The target is an ANR family transcriptional regulator from Budvicia aquatica.

Target sequence: MMSQRVLTWSGSNYSELARVAAEKERAHDWVEAITQWEQAAYMAKFPENRAWATARAEACRHRCAQTRRGLT

Starting minibinder sequence: DYIEEQVKLVEKLVKQRKKEAKKKPSKEDKEKLINALNLMLEGVADLKEDIKENKDSFSKEVLKDLKKRAKKVEKKIKKIIAKVKAN

All structures and binding outcomes described here are computed predictions, and none has been measured.

## Trial 1: Y2L

Swapping in Y2L is predicted to leave the design a weaker binder. In the starting design, Y2 on the binder's first helix rests against target residues A59 and H62, whereas L2 cannot be placed with confidence. The broad aromatic ring probably covers this patch in a way that the smaller leucine cannot. The starting design remains the reference, the best design so far and the one on which the next trial is built.

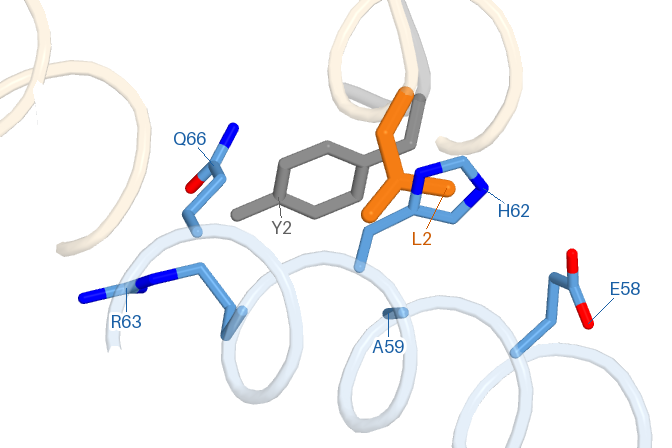
Y2L laid onto the earlier design's pose, with the old side chain in gray, the new one in orange and target residues, including A59 and H62, in blue. Here and below, any dashes link polar atoms that lie close in one sampled model; the discussion ignores those that don't recur across predictions.

## Trial 2: L13I+N35D+D46M

Taken as a whole, the L13I+N35D+D46M variant is expected to bind more tightly than the reference. On the binder's second helix, D46 holds a negative charge close to the target's E25. M46 removes that repulsion and lies against target E25 and R26, whose side chains offer hydrocarbon surface beneath their charged tips.

On the first helix, I13 keeps the contact with target W52 and exchanges target A51 for E48. Binder N35 grazes target S15, while D35 has no steady partner. Elsewhere, binder N54 gains a hydrogen bond to target Q66, and binder E53 loses its salt bridge to target R63. Relief of the charge conflict is a plausible source of the gain, but no substitution is tested separately. All three pass into the new reference.

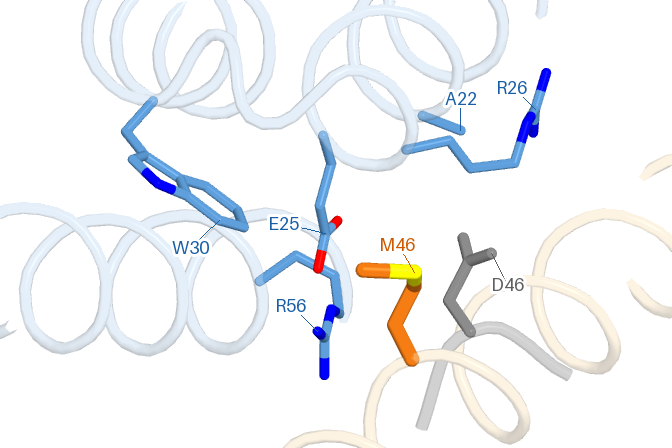
D46M beside target residues A22, E25 and R26.

## Trial 3: Q6K+V44I+M46W

Modelling indicates that Q6K+V44I+M46W greatly weakens the interface. In the reference, Q6 on the binder's first helix hydrogen bonds to target R56 and to the backbone of target A55. Binder V44 brushes target W52, and binder M46 covers target E25 and R26. None of the replacements has a reliable position. Lysine cannot accept a hydrogen bond as glutamine can and would bring positive charge toward R56, although either of the other changes could also be responsible. The reference is kept.

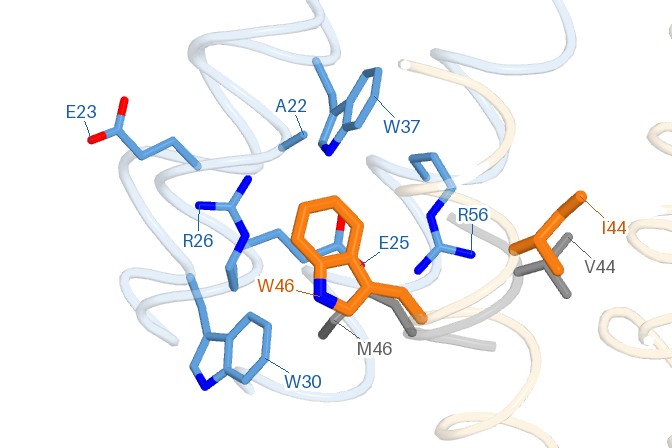
M46W and V44I with target residues including E25, R26 and W37.

## Trial 4: Y2A+L9M+M46R

Introducing Y2A+L9M+M46R is predicted to give a much weaker binder. The original residues touch target A59 and H62 (from Y2), A51 and W52 (from L9), and E25 and R26 (from M46), while the placement of the new ones is uncertain. Losing the tyrosine ring may hurt, as in trial 1, and an arginine attracted to target E25 would also have to approach the positive R26. These effects cannot be separated, and none of the substitutions is retained.

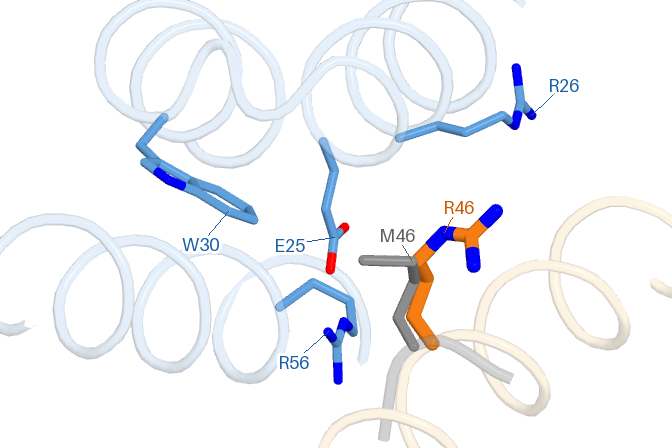
M46R near target residues E25, R26, W30 and R56.

## Trial 5: L47Q

Taken alone, L47Q may well tighten binding, according to the prediction. L47, on the binder's second helix, only skims target R56, and Q47 lightly touches both target W52 and R56. Binder D50 meanwhile loses its salt bridge to R56. A neutral polar amide may suit the surroundings of an arginine better than leucine does, but the contacts do not readily explain the gain. Q47 joins the reference.

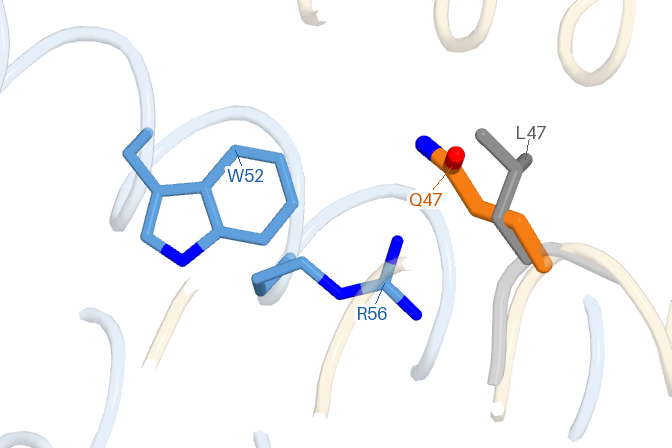
L47Q next to target residues W52 and R56.

## Trial 6: Q47K

In the model, Q47K severely weakens the interface. The glutamine's light contacts with target W52 and R56 give way to a lysine with no dependable placement. Repulsion from R56 is a likely cause, since both uncharged residues tried here fare better. Even a position with little direct contact can be sensitive to charge. The reference keeps Q47.

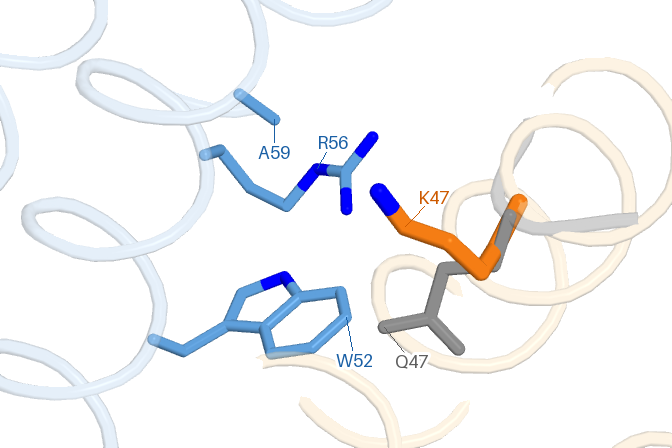
Q47K with target residues W52, R56 and A59.

## Trial 7: L39I

Swapping in L39I is expected to make the design a stronger binder. In the reference, L39 on the binder's second helix sits against target A18. I39 keeps that contact and adds target S15 and W37, and the salt bridge from binder D50 to target R56 returns. Isoleucine is the same size as leucine but branches closer to the backbone, so the gain probably reflects a better match of shape. I39 is carried forward.

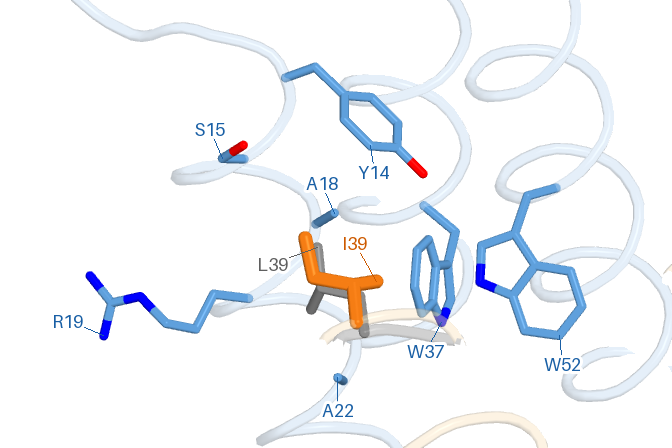
L39I among target residues including S15, A18 and W37.

## Trial 8: D35T+M40F+M46N

The D35T+M40F+M46N variant is predicted to bind less tightly than the reference. Binder D35 by now rests on target S15, whereas T35 only grazes target S15 and R19. F40 meets target W52 just as M40 does. N46 stays against target E25 and hydrogen bonds to the backbone of target A22, but gives up the contact with R26.

Binder I39 also loses target W37, although binder L9 and E53 gain contacts with target W52 and R63, respectively. The new interactions apparently fail to repay the lost packing, with no single substitution identifiable as the cause. The reference stands.

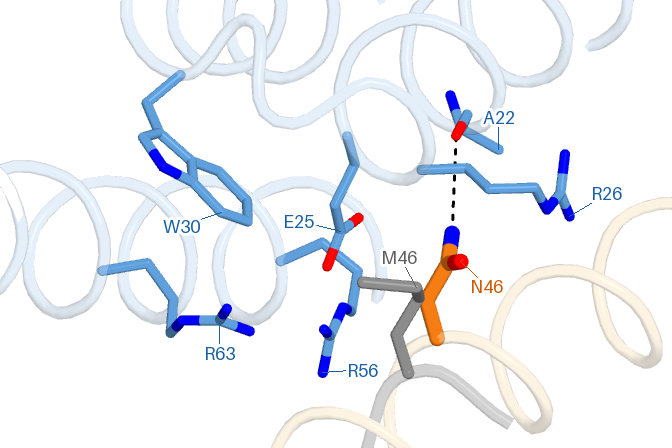
M46N alongside target residues A22, E25 and R26.

## Trial 9: R17E

Modelling suggests that R17E weakens the interface. R17, on the binder's first helix, hydrogen bonds to target N49. E17 lacks this bond and makes only glancing contact with target E48. The reversal probably costs both by removing a hydrogen bond donor and by setting one carboxylate near another. R17 is retained.

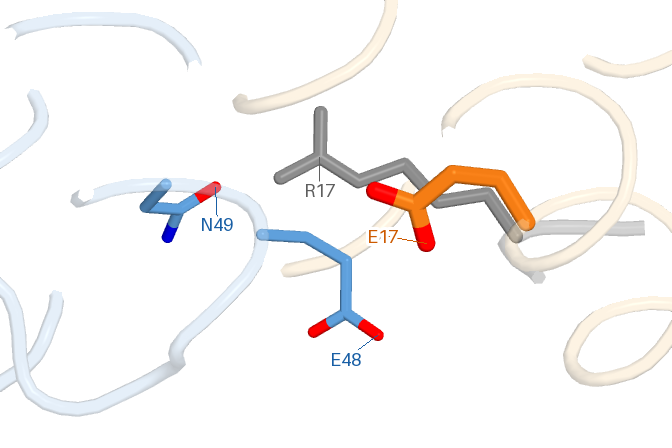
R17E with target residues E48 and N49.

## Trial 10: L9A+V44F+D50N

Introducing L9A+V44F+D50N is computed to leave a far weaker binder. Shortening binder L9 removes its contact with target A51, and F44, despite its bulk, only brushes target W52 as V44 does. Binder D50 forms salt bridges with target R56 and R63, whereas the neutral N50 has just a hydrogen bond to R63.

Nearby, binder I13 reaches target A51, binder Q47 hydrogen bonds to R56 and binder E53 pairs with R63, while binder I39 loses target W37. The missing charge at 50 and the lost packing at 9 are both plausible causes. The variant is set aside.

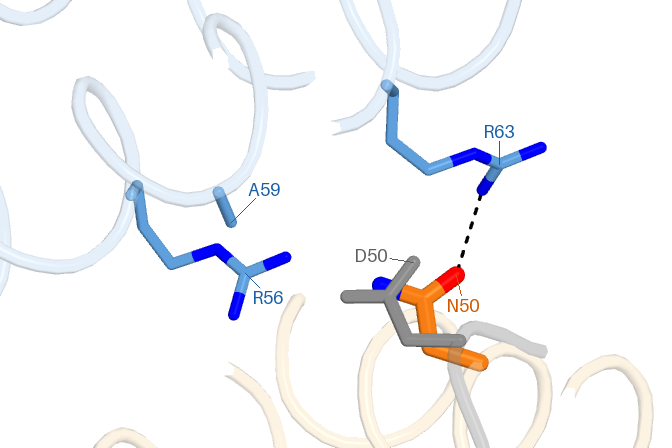
D50N near target residues R56, A59 and R63.

## Trial 11: E20M

Taken alone, E20M is expected to give about the same binding as the reference. Neither glutamate nor methionine at this position on the binder's first helix makes a lasting contact with the target, which probably explains the indifference. An added contact between binder I39 and target R19 brings no evident benefit. The reference keeps E20.

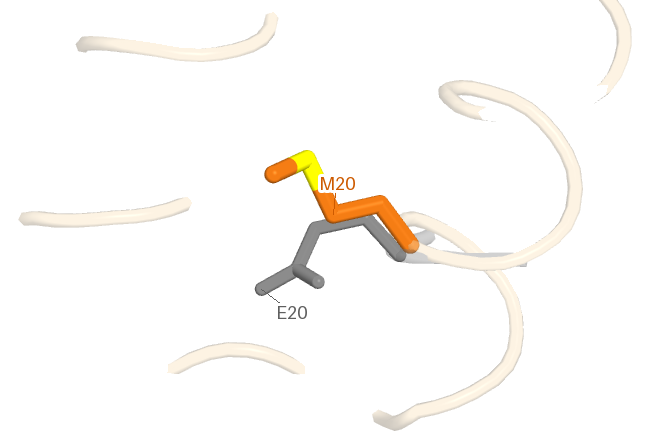
E20M, with no target residue close enough to be drawn.

## Trial 12: M46W

In the model, M46W greatly weakens the interface. Tryptophan keeps the methionine's contacts with target E25 and R26 and adds target A22. On either side of it along the helix, however, binder I39 loses target W37 and binder N54 loses its hydrogen bond to target Q66. The large, rigid ring may keep the helix from seating properly, so that a local gain in contact is paid for farther away. The same substitution may have contributed to the result of trial 3. M46 stays.

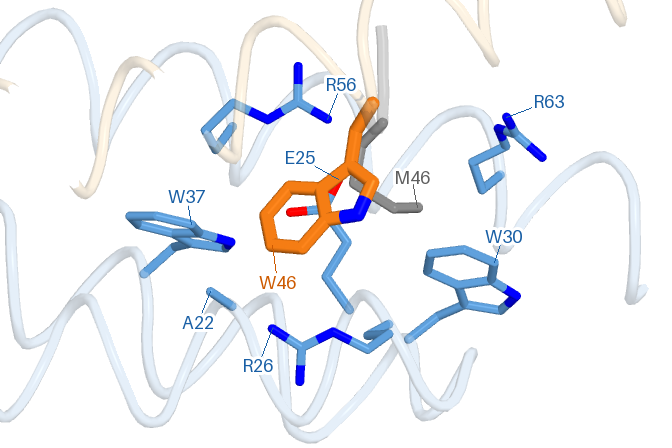
M46W among target residues including A22, E25, R26 and W37.

## Trial 13: V10Y+E42K+A45I

Swapping in V10Y+E42K+A45I is predicted to produce a much weaker binder. In the reference, binder V10 lies against target W52, binder E42 skims target A22, and binder A45 has no stable contact. The new side chains cannot be located reliably. Tyrosine may be too large for the space beside W52, but the other substitutions cannot be excluded. The reference is unchanged.

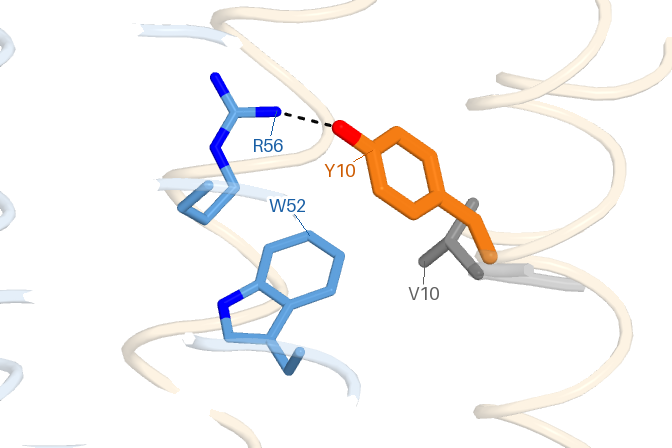
V10Y beside target residues W52 and R56.

## Trial 14: M46L

On its own, M46L is expected to loosen binding relative to the reference. Leucine touches target E25 and R26 just as methionine does, so the contacts do not explain the difference. Hydrophobicity alone seems insufficient, and methionine's longer, unbranched chain may follow this surface more closely. M46 is kept.

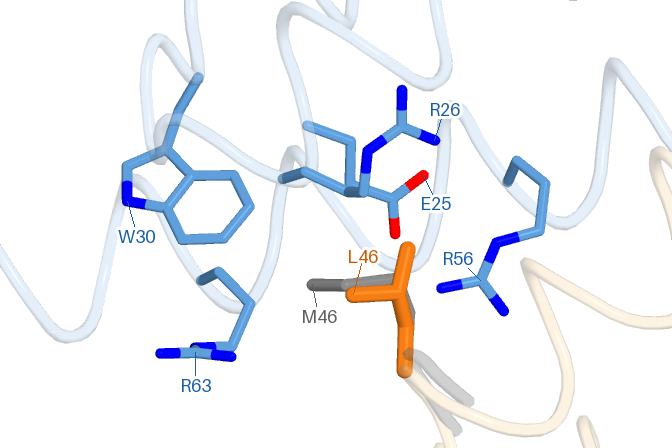
M46L with target residues including E25, R26 and W30.

## Trial 15: M46H

Modelling indicates that M46H weakens the interface. Target E25 and R26 again remain the partners, leaving no lost contact to account for the result. Histidine is more polar and less flexible than methionine, which fits the inference that this site prefers a pliable nonpolar chain. The reference retains M46.

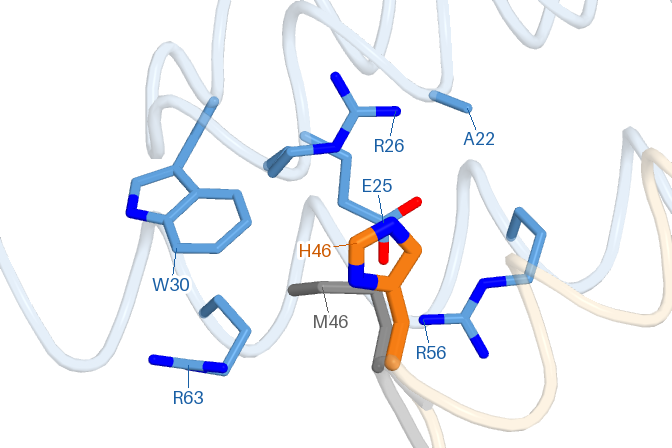
M46H near target residues A22, E25 and R26.

## Trial 16: I39S

Introducing I39S is predicted to leave a far weaker binder. Isoleucine spans target S15, A18 and W37, whereas the small, polar serine reaches only A18. Binder R17 gains a salt bridge with target E48, and binder A36 meets target W9, but these apparently cannot replace the lost nonpolar packing. I39 is retained.

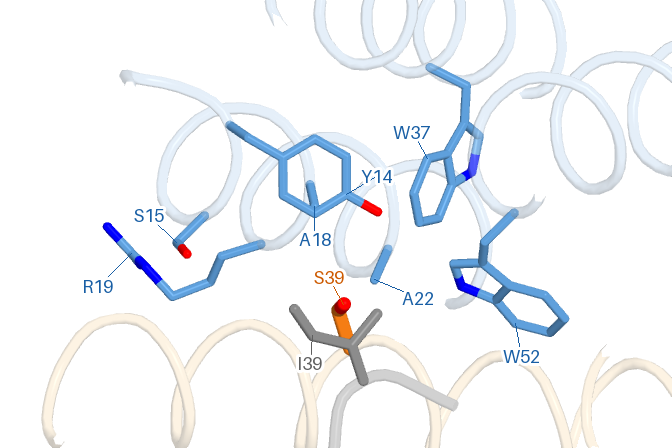
I39S with target residues including S15, A18 and W37.

## The final design

The best design is the reference established in trial 7. It carries L13I+N35D+L39I+D46M+L47Q, has a confidently modelled interface and is predicted to bind far better than the starting design.

Final sequence: DYIEEQVKLVEKIVKQRKKEAKKKPSKEDKEKLIDALNIMLEGVAMQKEDIKENKDSFSKEVLKDLKKRAKKVEKKIKKIIAKVKAN

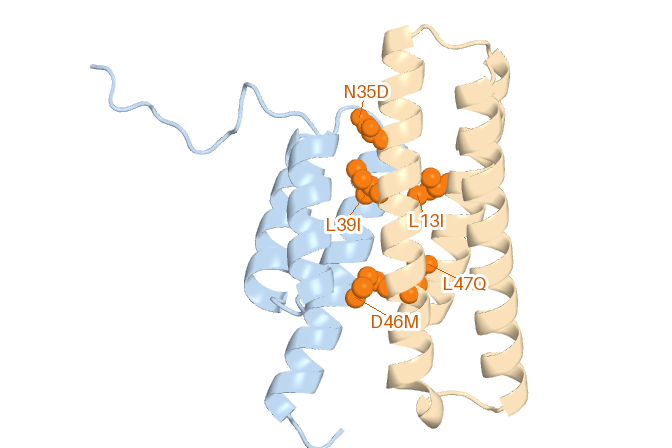
The final complex, with the target in pale blue, the binder in pale orange and the side chains that differ from the start as orange spheres.

## What the target wants from a binder

On the binder's first helix, the predictions favor tyrosine over leucine at position 2, against target A59 and H62, and arginine over glutamate at 17, near target E48 and N49. The best design also keeps Q6 hydrogen bonded to target A55 and R56, and gathers the nonpolar L9, V10 and I13, with M40 from the second helix, around target A51 and W52. These latter positions are changed only in combination, so their individual requirements are less certain.

On the second helix, the predictions favor isoleucine at 39 to fit target S15, A18 and W37, methionine at 46 to lie along target E25 and R26, and neutral glutamine at 47 beside target R56. Binder D50, paired with target R56 and R63, appears worth preserving, as does the hydrogen bond from binder N54 to target Q66, though neither is tested alone.

The predictions weigh most clearly against serine at 39, tryptophan at 46 and lysine at 47, and less heavily against leucine or histidine at 46. Methionine at 20, away from the target, offers no evident gain. Overall, they favor side chains that match the local shape and avoid like charges without disturbing contacts farther along the helix.